# A minibinder at a charged helix and loop of an NAD(P)-binding domain-containing protein

The binder covered a short stretch of target helix, the loop following it and the edge of a second loop. Acidic and basic side chains dominated this surface, with exposed leucines among them. It belonged to an NAD(P)-binding domain-containing protein from the PVC group of bacteria, and the 69-residue minibinder met it with two helices. All structures and binding outcomes here came from prediction rather than measurement.

Target sequence: MPPTKESVVLKIRDAFRGVPLGNGVGLQQGQAKDGGRKGLEERLRDEKLDWTLLRVADLNECSSSLSFFDAEGMRFHLPAFLIAELQGGLDRTSFIFHLTDLSDHSKSQLSMLSAAQKEAVREFLLFRRGDPEHEYDWPEIERALATYWRSEEEDARG

Starting binder: GLTLKEQGESLEVQVIAVQAEALALLQQIRALTPAEAKDTTREYKAKRVELEALLDEYGEVMAAYHASQ

Structure prediction before any mutation:
């Protein structure tokens, strides 16, 4: 049975509870990098402590940051993007690409996720795979689930 | 007096210090039960208010600095 939207939101909140930005690329900083700037002033102002305070309007204005986050930056911001996408708040159609592309760059961005955090993303992808409104994305989601986003049980079997 | 650039640099130092204090309080909170963390959580929230005020001032100073360039 596919997970419910609410159960996926709760799993994301639990798996990413208390994760700080650390030394990662900030939200406004990432958008500045898309413009060829270092984004140092933007990073000073960026939220660094509590990703639950990230505003959906800022996620939409800074969607390019998804391409420029380092691993710590992706770990901090990913839960906010996932929840906003589940709740219909993201206005860009490219978000799912960052979970299904699985290039060397995308994998490096995802490299600091814990097993619990990876499982929460897996639950998001399972929800999306069961949603007819996103049928176009299902082949890429299935490939990603079979390769990168495998369950712990699947990984143990090899 | 301080130039706008110097004021911005001074505010940046203060922001970094307050952010470090807020992080330390968060780490303490996470090591405690909710009942034990009550006073520390209040202190953390006060630090967030202080941080927001510094960031607002930083934004004003830097906007004025960039307008002067």
């Amino acid at each position: 049975m596919p997970p419910t939207k609410e159960s996926v939101v709760l799993k994301i909140r639990d798996a990413f509870r208390g994760v700080p930005l650390g030394n990662g690329v900030g939200l406004q900083q990432g958008q500045a990098k898309d413009g060829g700037r270092k984004g140092l002033e933007e990073r000073l102002r960026d939220e660094k402590l509590d990703w639950t305070l990230l505003r959906v309007a800022d996620l939409n204005e800074c969607s390019s940051s998804l391409s420029f986050f380092d691993a710590e930056g992706m770990r901090f911001h990913l839960p906010a993007f996932l929840i906003a996408e589940l709740q219909g708040g993201l206005d860009r159609t490219s978000f799912i690409f960052h979970l299904t592309d699985l290039s060397d760059h995308s994998k490096s961005q995802l490299s600091m996720l814990s097993a619990a955090q990876k499982e929460a993303v897996r639950e998001f992808l399972l929800f999306r795979r069961g949603d007819p409104e996103h049928e176009y994305d299902w082949p890429e989601i299935e490939r990603a689930l079979a390769t990168y986003w495998r369950s712990e049980e699947e990984d143990a079997r090899g | 007096g301080l130039t706008l650039k110097e004021q911005g640099e001074s505010l940046e130092v203060q922001v970094i210090a307050v952010q470090a204090e807020a992080l330390a309080l968060l780490q303490q909170i996470r090591a405690l039960t909710p009942a034990e963390a009550k006073d520390t959580t209040r202190e953390y929230k006060a630090k967030r208010v202080e941080l927001e005020a510094l960031l607002d001032e930083y934004g004003e100073v830097m906007a004025a600095y960039h307008a002067s360039q």

Each round mutated the working design, meaning the best binder so far.

## Round 1: A22W

Binder A22, in the first helix, only grazed target L49. Compared with the starting design, A22W was predicted to bind far worse. No reliable pose emerged, possibly because an indole could not fit where a methyl group had faced the loop.

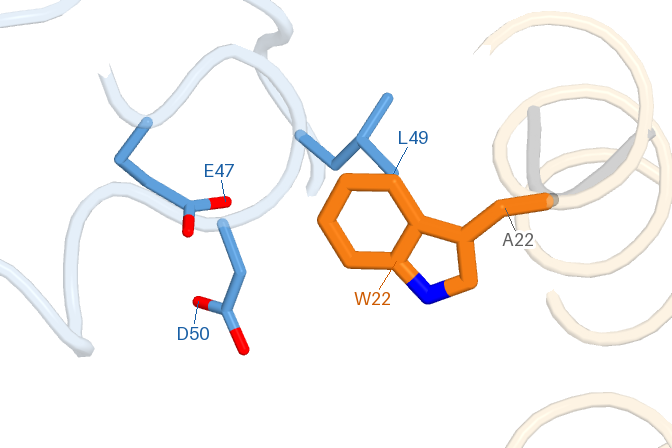
A22W is laid onto the earlier pose near target E47, L49 and D50, with the old side chain gray, the new one orange and target residues blue. Only one of the repeated predictions is pictured each time, with dashes for its possible hydrogen bonds; some don't hold up in repeat predictions, and the text doesn't count them.

## Round 2: R48L and M62L

In the second helix, binder R48 formed a salt bridge with target E47, and M62 brushed target E41. Under R48L and M62L, predicted affinity fell sharply. The binder could not be placed with confidence. Leucine could not have kept the salt bridge, although either mutation may have contributed.

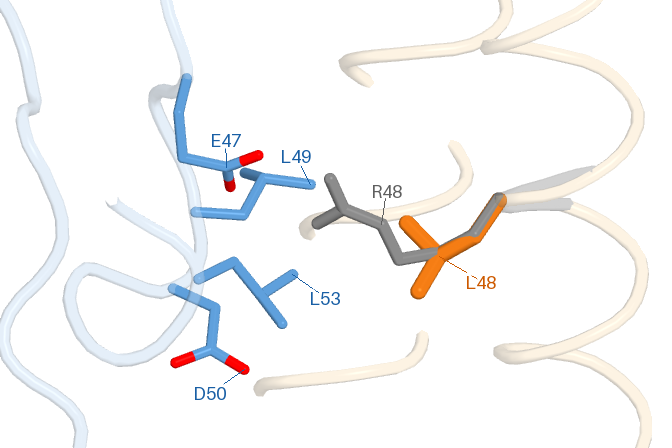
R48L is laid onto the earlier pose beside target E47, L49, D50 and L53.

## Round 3: I16W

Binder I16, in the first helix, scarcely reached target L44. Versus the working design, I16W bound worse in the model. The tryptophan packed against that leucine, and binder Q19 gained a hydrogen bond to target K48, so the contacts did not explain the decline.

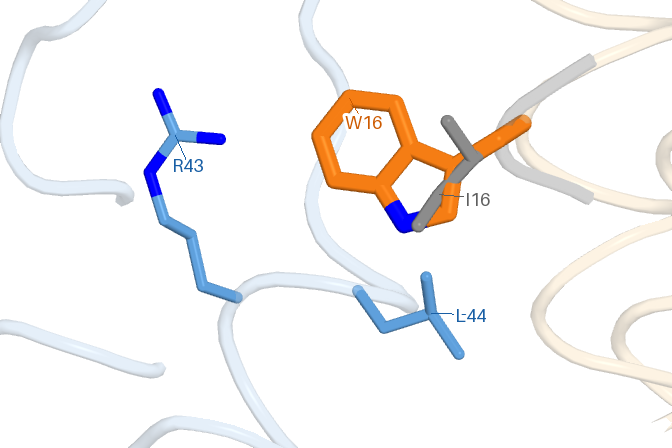
I16W is shown with target R43 and L44.

## Round 4: R30Y

Late in the first helix, binder R30 lay against target G18 and hydrogen-bonded to its backbone. The R30Y variant was predicted to be a better binder and became the working design. Tyrosine rested on both R17 and G18 of the target. Its flat ring probably suited the backbone that glycine left exposed, and removing a positive charge near target R17 may also have helped.

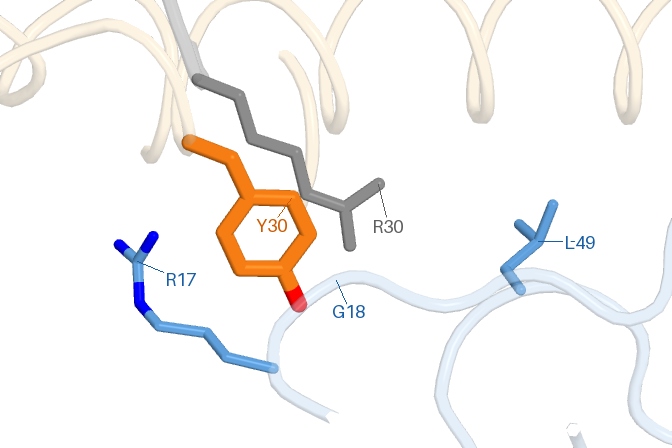
R30Y is shown with target R17, G18 and L49.

## Round 5: Q19E

Binder Q19, midway along the first helix, leaned on target K48. Introduced into the working design, Q19E greatly loosened predicted binding. The glutamate kept that contact and formed salt bridges with target R43 and K48, but the binder adopted a different pose. The new charge pairs may have favored a poorer overall fit.

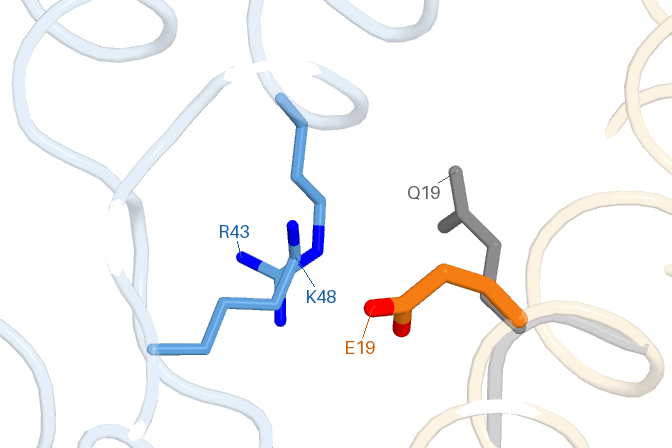
Q19E is shown with target R43 and K48, with the old binder laid onto the new pose.

## Round 6: Y58F

Binder Y58, in the second helix, covered target L44 and R45. Set against the working design, Y58F was computed to bind worse. Phenylalanine kept both contacts, leaving the cause unclear, though the missing hydroxyl may have suited these polar surroundings.

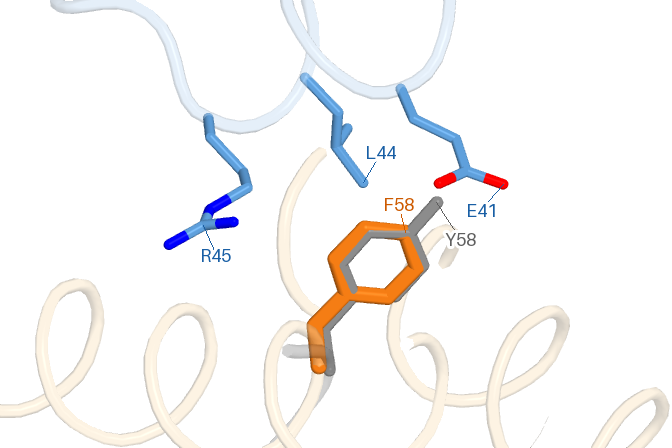
Y58F is shown with target E41, L44 and R45.

## Round 7: R48H and H66R

Binder R48 paired with target E47, while H66, near the end of the second helix, packed against and hydrogen-bonded to target E41. With R48H and H66R, expected affinity dropped steeply. No dependable pose was found. Histidine, shorter and mostly neutral, was probably a poor substitute for arginine in the salt bridge, but the two effects could not be separated.

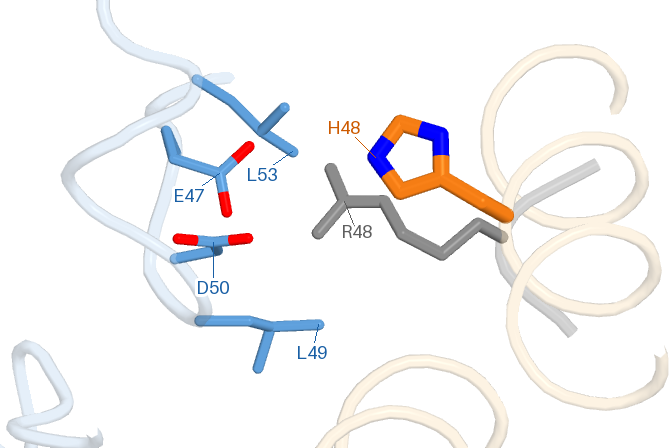
R48H is shown with target E47, L49, D50 and L53.

## Round 8: Q19V and R48P

Binder Q19 touched target K48, and binder R48 bridged to target E47. Relative to the working design, the Q19V and R48P variant was predicted to bind far worse. Its placement was uncertain. Proline removed a charge and may have distorted the second helix, while valine's share of the loss remained unknown.

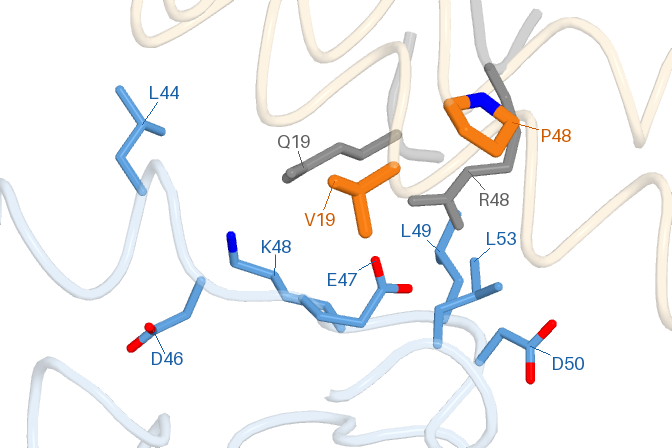
Q19V and R48P are laid onto the earlier pose near target L44, E47, K48 and L49.

## Round 9: H66Y

Binder H66 met target E41 through packing and a hydrogen bond. Built into the working design, H66Y weakened modelled binding severely. Tyrosine made both kinds of contact too, so these offered no explanation. Its greater length may have been hard to accommodate.

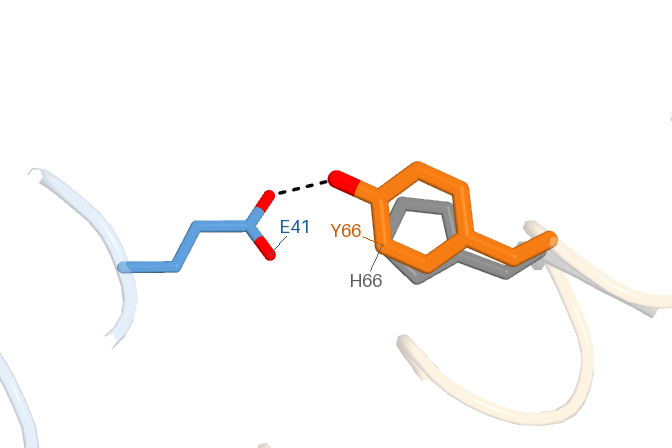
H66Y is shown with target E41.

## Round 10: Y44F and L55Y

In the second helix, binder Y44 skimmed target L49 and D50, and L55 rested on target R45. The variant with Y44F and L55Y was a far worse predicted binder than the working design. It yielded no trustworthy pose. A ring at binder position 55 might have crowded the target, but neither mutation was tested alone.

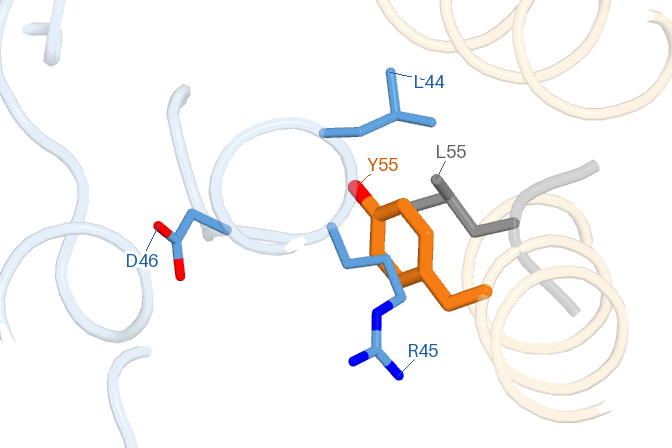
L55Y is shown with target L44, R45 and D46.

## Round 11: R48K

R48K changed the binder's salt-bridge partner for target E47 from arginine to lysine. Compared with the working design, its predicted binding was far worse. The lysine lost the bridge and only brushed target L49 and L53. Positive charge alone was apparently insufficient, suggesting a need for arginine's reach and broad, hydrogen-bonding guanidinium group.

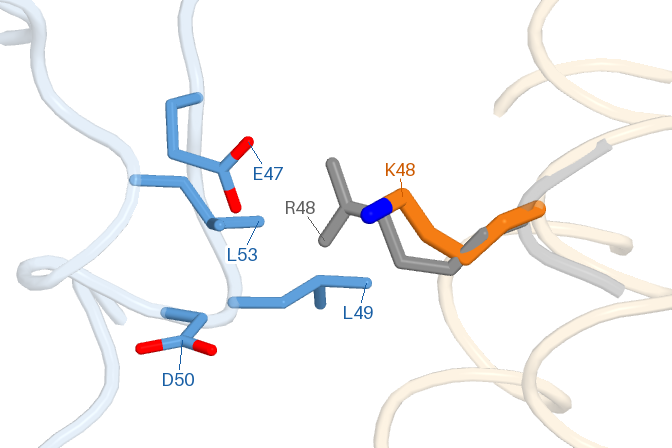
R48K is shown with target E47, L49, D50 and L53.

## Round 12: Y58M

The ring of binder Y58 lay across target L44 and R45. Under Y58M, computed affinity went down sharply. Methionine retained only the L44 contact. Binder V15, Q19 and L55 also lost their packing, while M62 settled against target E41 and binder E52 approached the like-charged target E47. Given the smaller loss with phenylalanine, an aromatic ring here seemed to support the surrounding interface.

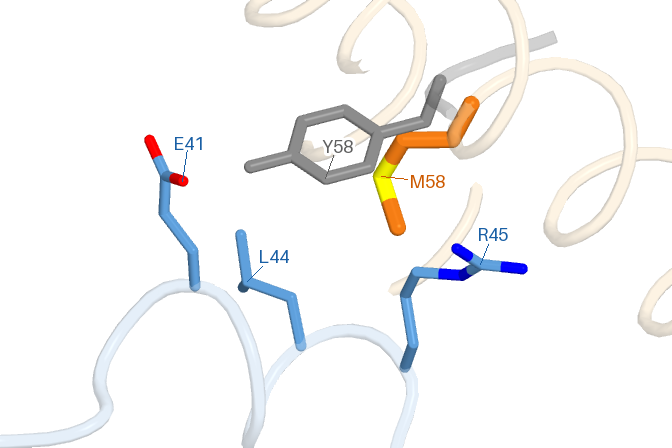
Y58M is shown with target E41, L44 and R45.

## Round 13: L26Y

Binder L26, in the first helix, sat against target L49. Versus the working design, L26Y was expected to bind worse. Tyrosine kept that contact and also reached target G18 and D50. The wider footprint may have come at the expense of a snug fit between two leucines.

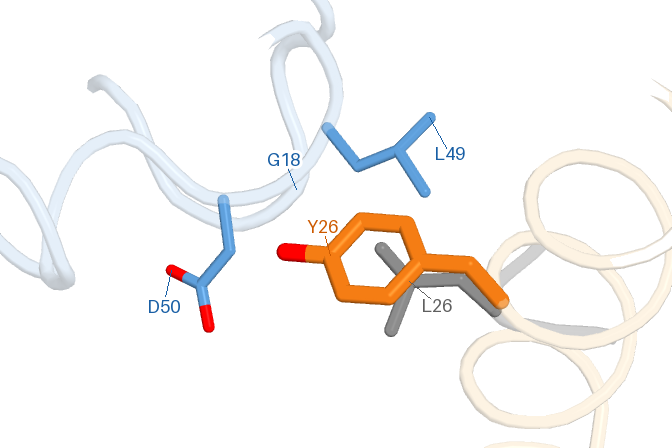
L26Y is shown with target G18, L49 and D50.

## Round 14: Q19E and L55K

Binder Q19 and L55, one on each helix, rested on target K48 and R45 respectively. The variant with Q19E and L55K was a better predicted binder, and both mutations joined R30Y in the working design.

Binder E19 formed a salt bridge with target K48 and packed against it and L49. Binder K55 lay along target R45, hydrogen-bonded to it through its own backbone, and bonded to the backbone of target R45 and D46. Binder D56 gained a salt bridge with target R45, and Y58 reached target E41. Like charges also came close: binder K55 to target K48, and binder E52 to target E47.

Q19E alone had fared far worse in the same background, so L55K made the difference, perhaps by anchoring the loop while the glutamate offset the nearby positive charges. Whether L55K would help alone was not tested.

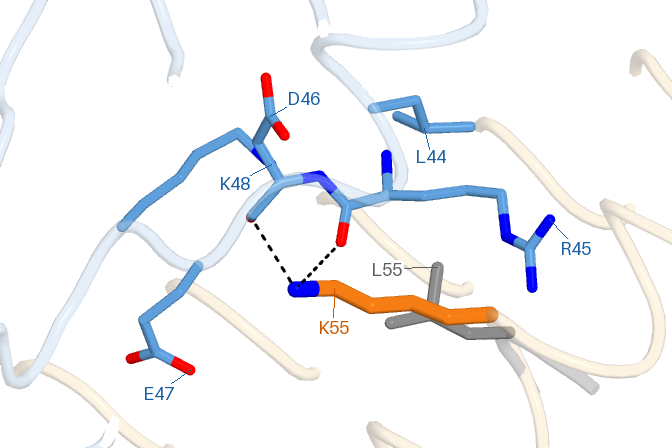
L55K is shown with target L44, R45, D46, E47 and K48.

## Round 15: I16A and Y44H

Binder I16 made marginal contact with target L44, as did binder Y44 with target L49 and D50. Together, I16A and Y44H roughly preserved predicted binding and were not carried forward. Alanine had no lasting contact, and histidine grazed target L49, which now packed against binder R48 instead of E19. Both mutated positions seemed peripheral.

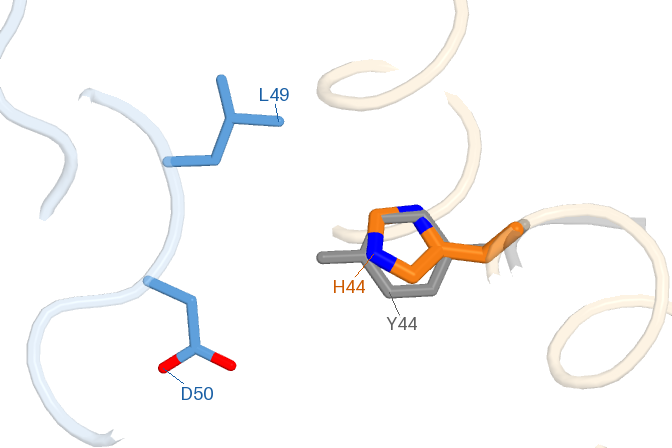
Y44H is shown with target L49 and D50.

## Round 16: K55R and D56Y

Binder K55 hydrogen-bonded to the backbone of target R45 and D46, while binder D56 paired with the charge of R45. Assessed against the working design, the K55R and D56Y variant was predicted to bind worse. Arginine still packed against target R45 and bonded to D46, but lost the hydrogen bonds to R45. Tyrosine found no stable partner, and binder E19 slipped off target L49. A weaker hold on target R45, through either mutation, was the likely cause.

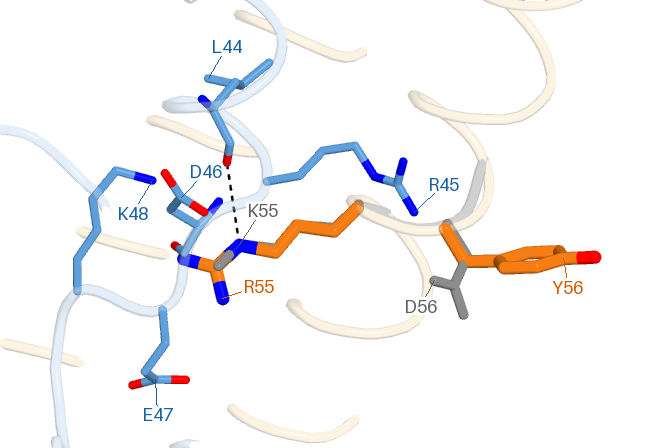
K55R and D56Y are shown with target L44, R45, D46, E47 and K48.

## Round 17: R48K and L51Y

Binder R48 bridged to target E47, and L51, a helical turn away, lightly touched target L49. Under R48K and L51Y, predicted affinity fell a long way. This time lysine kept the salt bridge. Both new residues packed against target L49 and the tyrosine hydrogen-bonded to target K48, while binder E19 lost its L49 contact. Lysine may have been inferior to arginine even with the bridge intact, or tyrosine may have crowded the loop.

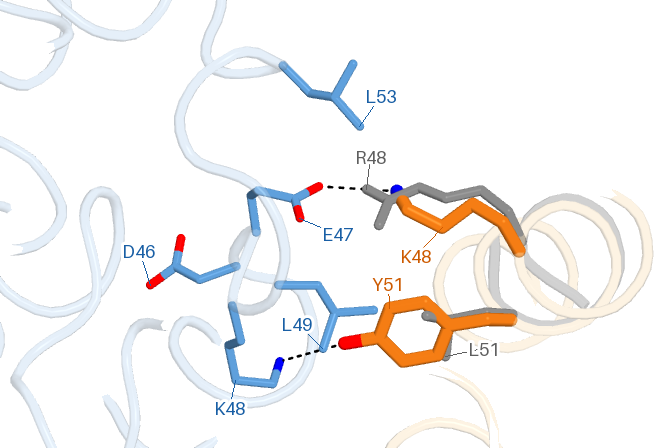
R48K and L51Y are shown with target D46, E47, K48, L49 and L53.

## The final design

The best design came from round 14 and carried Q19E, R30Y and L55K. It was predicted to bind far better than the start, with a confidently modelled interface in which the backbone of binder Y30 also hydrogen-bonded to target R17.

Final binder: GLTLKEQGESLEVQVIAVEAEALALLQQIYALTPAEAKDTTREYKAKRVELEALKDEYGEVMAAYHASQ

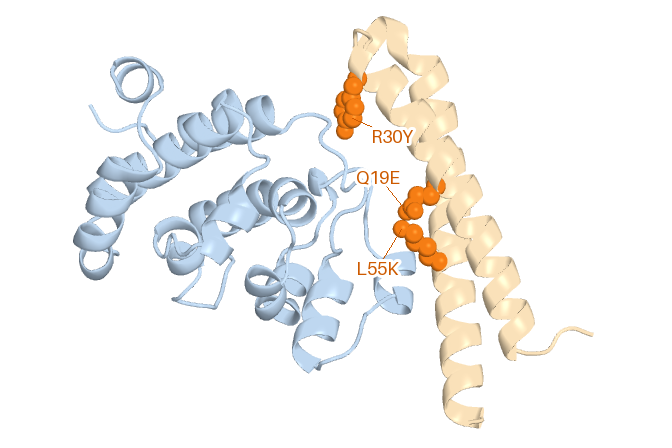
The final complex is shown with the target pale blue, the binder pale orange and the side chains changed by Q19E, R30Y and L55K as orange spheres.

## What this target wanted from a binder

The predictions favored packing around two target leucines, surrounded by closely matched polar contacts. Binder E12, V15 and Y58 covered target L44, while binder E19, L23 and L26 covered target L49. Among the side chains tried, the binder did best with arginine at 48 for target E47, histidine at 66 for target E41, tyrosine at 58 over target L44 and R45, and tyrosine at 30 against target R17 and G18. Glutamate at 19, facing target K48, was favored only alongside lysine at 55, which held the target backbone while binder D56 paired with target R45.

The predictions disfavored bulky aromatics at binder positions 16, 22 and 26, along with even conservative replacements of binder R48 or Y58. Extra contacts or salt bridges did not by themselves improve predicted binding, and their value appeared to depend on keeping the surrounding fit.